# Substitutions in a nanobody against head completion nuclease

A histidine on a helix of the target, head completion nuclease, meets a cluster of aromatic nanobody side chains, beside a stretch of strands and loops that completes the site. All structures and binding outcomes here are computer predictions, not measurements.

Target sequence: MSKYAQGKFQLQNPQKYVGNKTPTYRSSWEYVFMQFCDNNPNILQWASEAVHINYKNPLTGKNTIYVPDFLLTYQDAHGKPHAEVVEVKPKKETTLEGAKNVRDQAAAILNMAKWEAARIWCKAHGMTFRIVTEDMIFHQGRK

Starting nanobody: EVQLVESGGGLVQAGGSLRLSCVASGINFSRAILAWYRQPPGNERDWVATIMGRDPFYADSVKGRFTVSRDNAKNTLYLQMNSLEPEDTATYYCWDLLNDIWGQGTLVTVSS

Predicted starting complex, target first:
Amino acid sequence: MSKYAQGKFQLQNPQKYVGNKTPTYRSSWEYVFMQFCDNNPNILQWASEAVHINYKNPLTGKNTIYVPDFLLTYQDAHGKPHAEVVEVKPKKETTLEGAKNVRDQAAAILNMAKWEAARIWCKAHGMTFRIVTEDMIFHQGRK
Amino acid sequence: EVQLVESGGGLVQAGGSLRLSCVASGINFSRAILAWYRQPPGNERDWVATIMGRDPFYADSVKGRFTVSRDNAKNTLYLQMNSLEPEDTATYYCWDLLNDIWGQGTLVTVSS
């Protein structure tokens, strides 16, 4: 396991990966999530940085593009398939109250706009948008 | 060069059936994530169905009536439409999610 929080991910199950780009992690959380996708038999297909979502930047008023970390399909406990778009983010970066300075507050506002646009996009495409934090990745009983 | 070409649209009476085809070229079809959308006259494009690998996903408005499928040997995506209603009247498009490429569309008109 690399100690650095970036690099090209080595696929163990390349038949599950459907992205056009070699998966590249930019944090240890992304690396762990890639391992989860690659190794978990309930994850049917996955791609890194595959979805491009238009949104309006609330700080500048300009239209721009958000690229979520992952797209995946999985089977639930009853064997039913689901499709999800996933953003992997540290818990402290998911709320405005966790932001300690003006730059962090601006990032939180931007993230809220991105994630609302992603939720709308996912609904319009028969998918679910999910933000995954370190608690969700390392929670006991999680596969 | 990625290209998607829809066909099979036409005029059909309510309660009838129609099968649409989308022939793809320039993509790795077997690994593609493919969808059908429709645009009713004067309205926004609405999602109809997606197929990822072998797993289909449907909008609530078409569940039980429409079936999406793929033939990897022919690089073709299908939409079988049964029990058609006038509200299904639209231009139907296929979409390749990974390349973000749309076809030109095929018109379906469902008459009362």
């Amino acid at each position: 396991m690399s100690k650095y929080a970036q690099g090209k991910f080595q696929l163990q199950n390349p038949q599950k990966y459907v992205g056009n780009k070699t998966p590249t992690y930019r944090s240890s959380w992304e690396y762990v999530f890639m391992q989860f996708c690659d190794n978990n038999p309930n994850i049917l297909q996955w791609a890194s940085e595959a979805v491009h979502i238009n949104y309006k930047n609330p700080l500048t008023g300009k239209n721009t593009i958000y690229v979520p970390d992952f797209l995946l399909t999985y089977q639930d406990a009853h064997g039913k398939p689901h499709a999800e778009v996933v953003e992997v983010k540290p818990k402290k970066e998911t709320t405005l109250e966790g932001a300690k300075n003006v730059r962090d507050q601006a990032a939180a506002i931007l993230n809220m706009a991105k994630w609302e646009a992603a939720r709308i996009w996912c609904k319009a495409h028969g998918m679910t948008f999910r933000i995954v934090t370190e608690d969700m990745i390392f929670h006991q009983g999680r596969k | 060069e990625v290209q998607l070409v829809e066909s099979g649209g036409g005029l059909v009476q309510a309660g009838g059936s129609l099968r649409l085809s989308c022939v793809a070229s320039g993509i790795n079809f077997s690994r593609a994530i493919l969808a059908w959308y429709r645009q009713p006259p004067g309205n926004e494009r609405d999602w109809v169905a997606t197929i990822m690998g072998r797993d289909p996903f449907y909008a609530d408005s078409v569940k039980g009536r429409f079936t999406v499928s793929r033939d990897n040997a022919k690089n073709t995506l299908y939409l079988q439409m049964n029990s058609l209603e006038p509200e299904d009247t639209a231009t139907y498009y296929c979409w390749d999610l990974l390349n973000d490429i749309w076809g030109q569309g095929t018109l379906v008109t469902v008459s009362s």

Numbering is sequential along each chain, not by an antibody scheme. The histidine, target His125, lies against the nanobody's Tyr37, Trp47 and Trp95. Every substitution is in the nanobody, whose binding loops are CDR1 to CDR3. Each candidate is built on and compared with the working design, the best so far.

1. Met52→Lys changes a CDR2 residue resting on target Thr73 and Ala83. Is this candidate worth pursuing for binding? No, it is predicted to bind far worse. No reliable pose emerges, perhaps because a positive charge is poorly accommodated against these largely nonpolar strands.

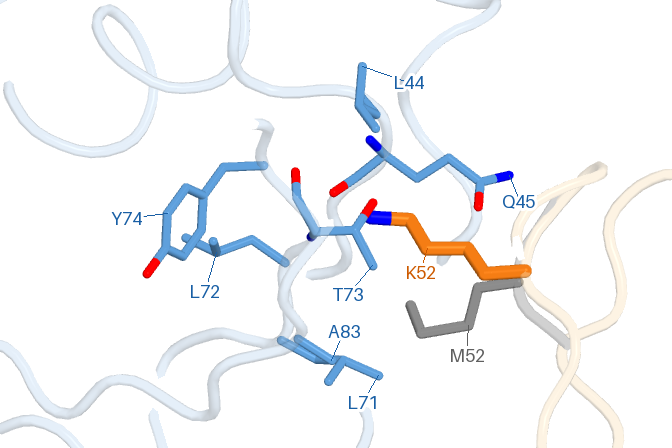
Met52→Lys is overlaid on the earlier pose near target Thr73 and Ala83, with the old side chain gray, the new orange and target residues blue. These views use one predicted model apiece and draw its polar contacts as dashes; the description keeps to bonds found in a majority of the models.

2. Asn99→Thr alters a CDR3 residue hydrogen-bonded to target Asn20. Would you expect it to destabilise the complex? Yes, the complex is predicted to be less stable. Its arrangement is uncertain, but threonine may fail to reproduce the amide's bond.

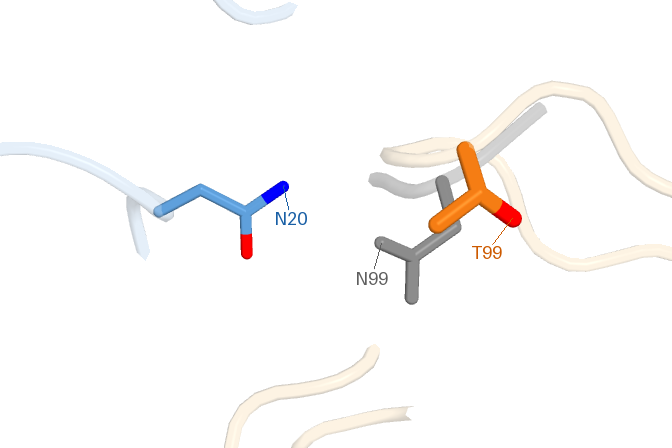
Asn99→Thr is shown beside target Asn20.

3. Thr50→Arg, Met52→Glu and Leu98→Met come together. In CDR2, Thr50 grazes target His125 and Met52 rests on target Thr73 and Ala83; in CDR3, Leu98's backbone bonds to target Asn20. Is this a stronger or weaker binder than the working design? A stronger one, by prediction, and all three substitutions carry forward. Arg50 hydrogen-bonds to the backbone of target His125 and lies against target Met127, while Glu52 bonds to target Thr73. Met98 keeps the backbone bond and adds packing against target Val18, Ala47 and Ala50. Longer reach at positions 50 and 98 may help, but no substitution is isolated.

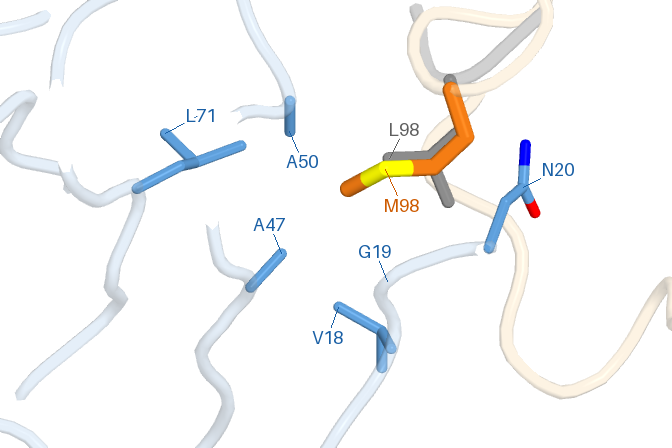
Leu98→Met is shown with target Val18, Asn20, Ala47 and Ala50.

4. Ile33→Met, Asp55→Asn and Leu97→Asp span all three loops. Ile33 brushes target Val18 and Leu71, Asp55 meets target Pro81, and Leu97 leans on target Leu71. What is the binding outcome? A large predicted reduction, with no dependable pose. Putting aspartate's charge against a leucine is a plausible cause, though the other substitutions may contribute.

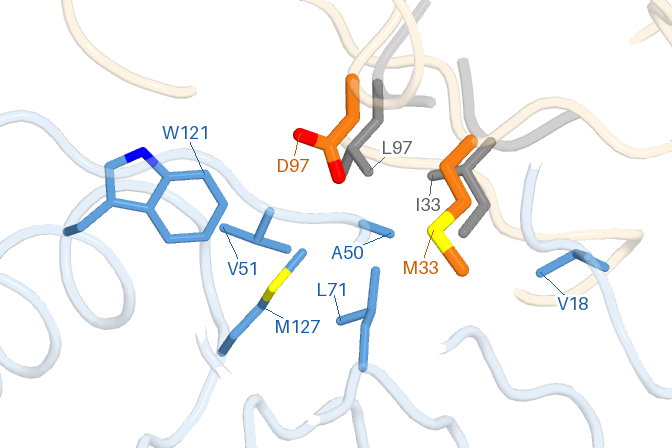
Leu97→Asp and Ile33→Met appear near target Val18, Leu71 and Trp121.

5. Ile33→Trp, Phe57→Asn and Asn99→Thr replace, respectively, light contact with target Val18 and Leu71, CDR2 packing against target Pro81, His82 and Ala83, and the bond to target Asn20. Is this candidate worth pursuing? No, its computed binding is far worse. Trp33 bonds to target Gln45 and packs broadly, but Asn57 and Thr99 hardly reach their partners, and hydrogen bonds from Tyr37 to target His125 and Glu52 to target Thr73 disappear. The added bulk apparently cannot offset these losses and may cause some.

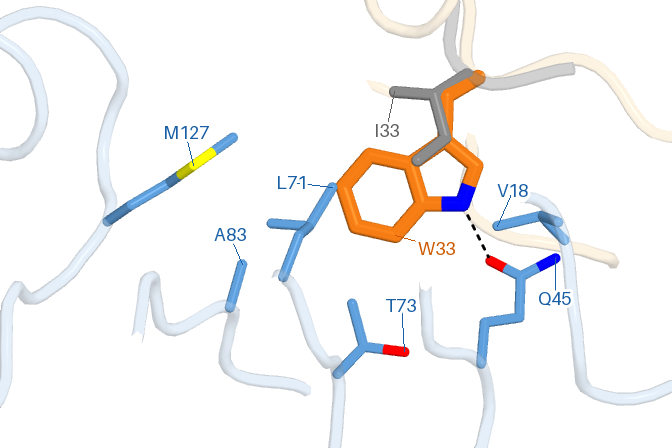
Ile33→Trp is drawn with target Gln45, Leu71, Thr73 and Met127.

6. Arg31→Phe in CDR1 joins Arg50→Met and Gly53→Phe in CDR2. The arginines hydrogen-bond to the target backbone at Pro14 and His125 respectively, and Gly53's backbone bonds to target Gln45. Would you expect destabilisation? Yes, severe destabilisation is predicted, and the nanobody cannot be placed reliably. Neither arginine's replacement can donate those bonds, and a ring at position 53 may crowd the loop.

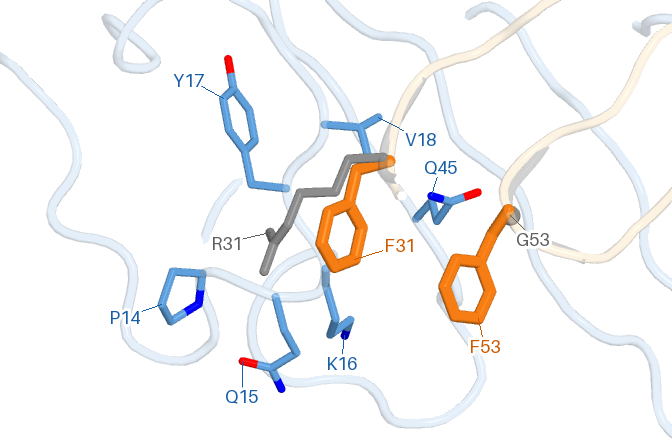
Arg31→Phe and Gly53→Phe are overlaid on the earlier pose near target Pro14, Tyr17 and Gln45.

7. Asn99→Leu swaps the amide bonded to target Asn20 for a similarly sized hydrocarbon. Which better describes this candidate, stronger or weaker? Weaker, in the prediction. Leu99 only skims target Asn20. Together with the threonine result, this suggests that the amide's hydrogen bonding matters more than its size.

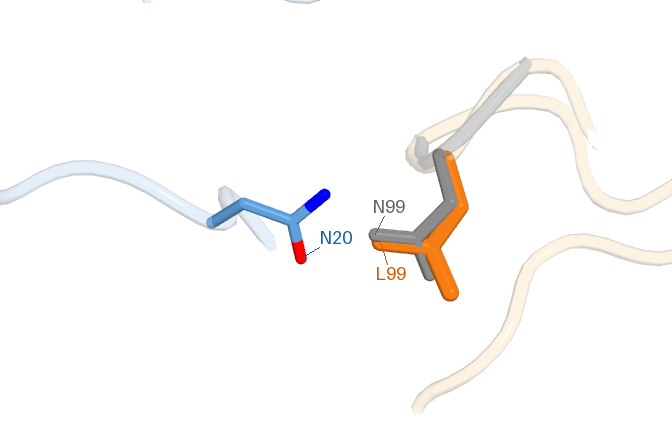
Asn99→Leu appears next to target Asn20.

8. Arg31→Trp, Leu97→Met and Met98→His alter the bond to target Pro14, the contact with target Leu71, and the packing against target Val18, Ala47 and Ala50. What happens to binding? It is predicted to fall sharply. Polar histidine may suit that small nonpolar patch poorly, but with no trustworthy pose the cause stays open.

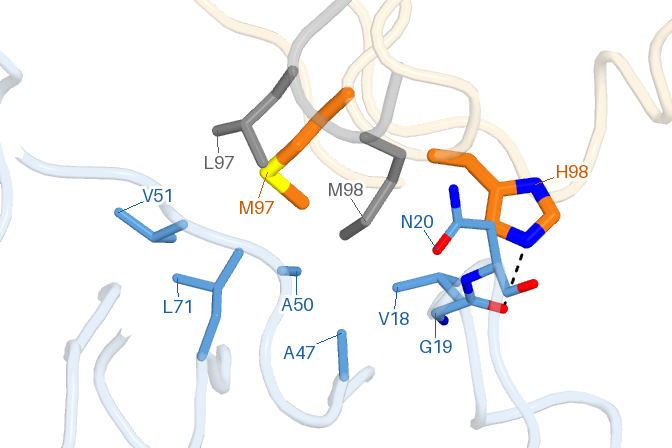
Met98→His and Leu97→Met are shown with target Val18, Ala47, Ala50 and Leu71.

9. Arg31→Thr, Glu52→Ile and Met98→Phe replace the side chains bonded to target Pro14 and Thr73 and the one covering target Val18, Ala47 and Ala50. Is this combination worth pursuing? No, modelled binding is far worse. Ile52 meets target Gln45 and Thr73, and Phe98 meets target Gly19, Asn20 and Ala50, while Thr31 scarcely reaches the target. Leu97 leaves target Leu71, Asn99 loses its bond, and nanobody Lys63 nears the like-charged target Lys80. The rigid ring may displace its CDR3 neighbours, though its effect is not isolated.

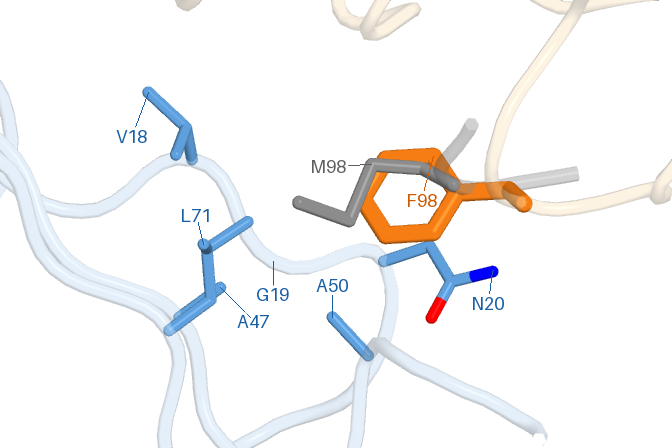
Met98→Phe is drawn near target Gly19, Asn20 and Ala50.

10. Asp55→Phe changes the CDR2 residue lying against target Pro81. Would you expect it to destabilise the complex? No, the complex is predicted to be more stable, and Phe55 joins the working design. The ring touches both Leu44 and Pro81 of the target, nonpolar partners that probably suit it better than a carboxylate. Arg50 gains a bond to the backbone of target Gly126, while Gly53 loses its bond to target Gln45.

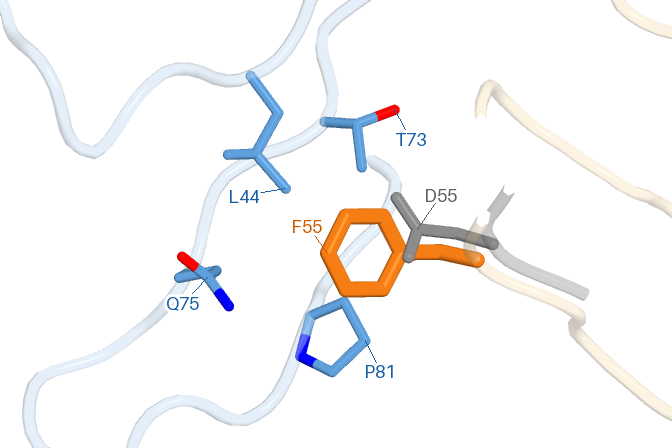
Asp55→Phe is shown with target Leu44, Thr73, Gln75 and Pro81.

11. Ile33→Thr alters a CDR1 residue that only brushes target Val18, Gln45 and Leu71. Is the result a stronger binder or a weaker one? A much weaker one, as modelled. Thr33 makes no lasting target contact. Such light contacts hardly explain so large a loss; isoleucine may support the surrounding loops.

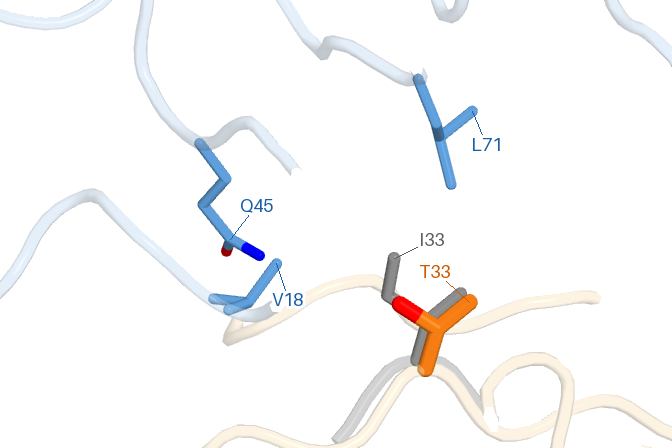
Ile33→Thr appears near target Val18, Gln45 and Leu71.

12. Phe29→Val shrinks a CDR1 residue with no consistent target contact. What is the binding outcome? No meaningful shift is predicted, so the working design stands. Val29 likewise stays clear of the target, which probably explains the tolerance, although Gly53 regains its bond to target Gln45.

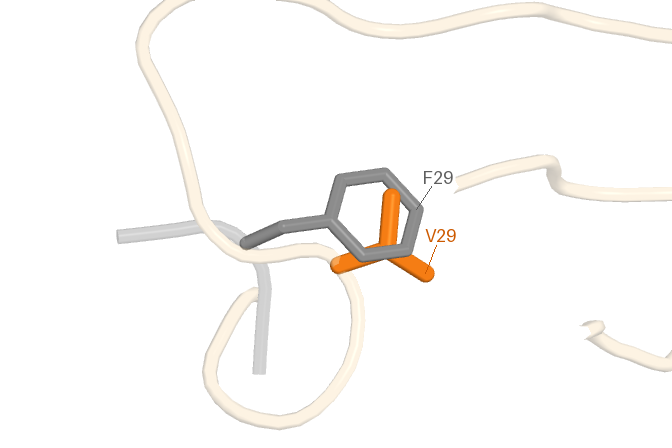
Phe29→Val is shown with no target residue close enough to draw.

13. Ile33→Ser puts a small polar group where isoleucine grazes target Val18, Gln45 and Leu71. Is it worth pursuing? No, it is expected to bind worse. Ser33 holds no steady contact, and Glu52 loses its bond to target Thr73. This fits a supporting role for isoleucine, but the contacts do not explain why serine costs less than threonine.

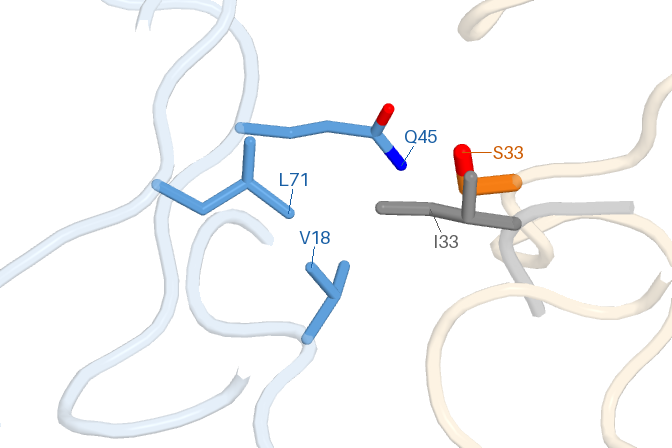
Ile33→Ser is drawn with target Val18, Gln45 and Leu71.

14. Phe29→Val, Glu52→Trp and Pro56→Thr come together. Of the old residues, only Glu52 steadily engages the target, bonding to its Thr73. Would you expect a less stable complex? No, stabilisation is predicted, and all three are kept. Trp52 hydrogen-bonds to target Gln45 and spreads over target Leu71, Leu72, Thr73 and Ala83, while Thr56 brushes target Pro81. Nearby, Arg54 gains contact with target Leu44, and Phe55 with target Thr73 and Tyr74. A broad indole plausibly suits these strands, and Val29 alone changes little, but the effects of Trp52 and Thr56 cannot be separated.

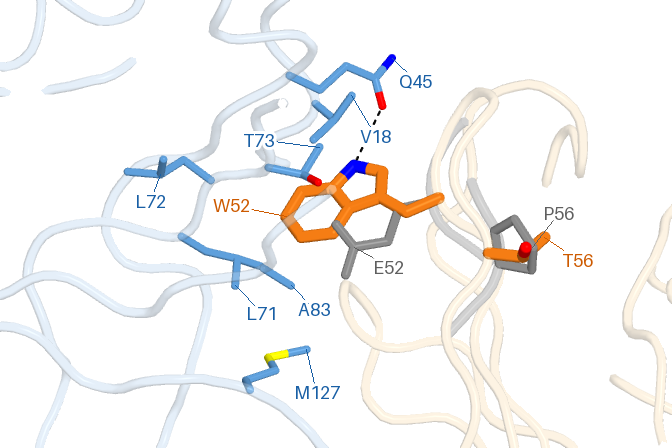
Glu52→Trp and Pro56→Thr appear with target Gln45, Leu71, Thr73 and Ala83.

15. Phe57→Gly removes the CDR2 ring lying along target Pro81, His82 and Ala83. Which describes this candidate, stronger or weaker? Far weaker, by prediction, with no convincing pose. Lost packing and a more flexible backbone are both plausible causes.

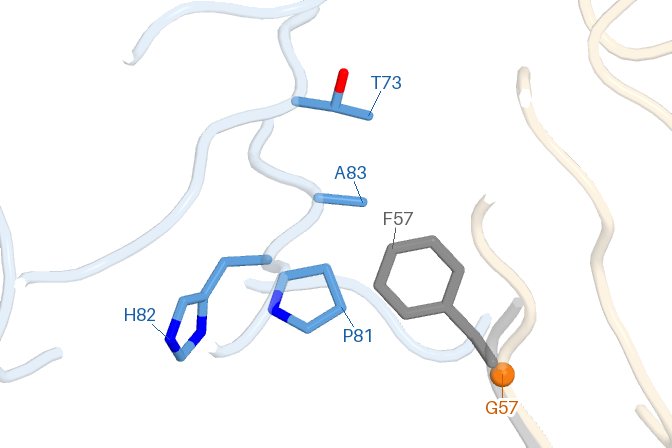
Phe57→Gly is shown beside target Pro81, His82 and Ala83.

The best design overall is candidate 14, predicted to bind far better than the start and modelled with a confident interface. It carries Phe29→Val, Thr50→Arg, Met52→Trp, Asp55→Phe, Pro56→Thr and Leu98→Met.

Final nanobody: EVQLVESGGGLVQAGGSLRLSCVASGINVSRAILAWYRQPPGNERDWVARIWGRFTFYADSVKGRFTVSRDNAKNTLYLQMNSLEPEDTATYYCWDLMNDIWGQGTLVTVSS

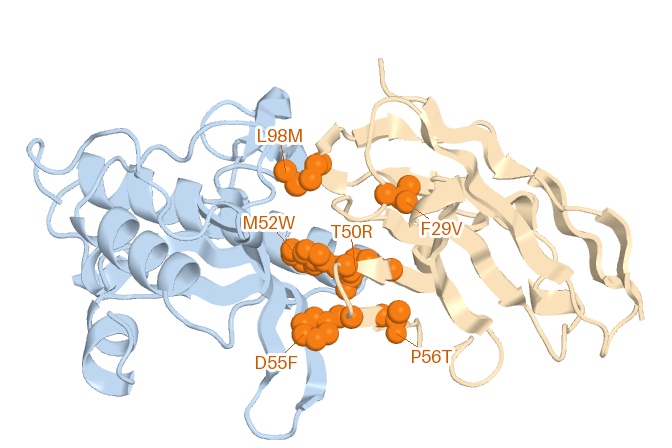
The final complex shows the target in pale blue and the nanobody in pale orange, with side chains that differ from the start as orange spheres.

The predictions favor aromatic CDR2 side chains across the target's strands: Trp52 over target Leu71 to Thr73, Phe55 against target Leu44 and Pro81, and Phe57 along target Pro81 to Ala83. Single substitutions support both phenylalanines. Around target His125, the favored design keeps Tyr37, Trp47 and Trp95 and adds Arg50 to bond with the target backbone. In CDR3, it places nonpolar Leu97 on target Leu71 and flexible Met98 by target Gly19 and Ala50, though the evidence for positions 50, 97 and 98 comes only from combinations.

The predictions also favor keeping Ile33 and Asn99, although neither is a main contact in the final model. They argue against lysine at 52, small polar residues at 33, threonine or leucine at 99, and stripping the ring from 57.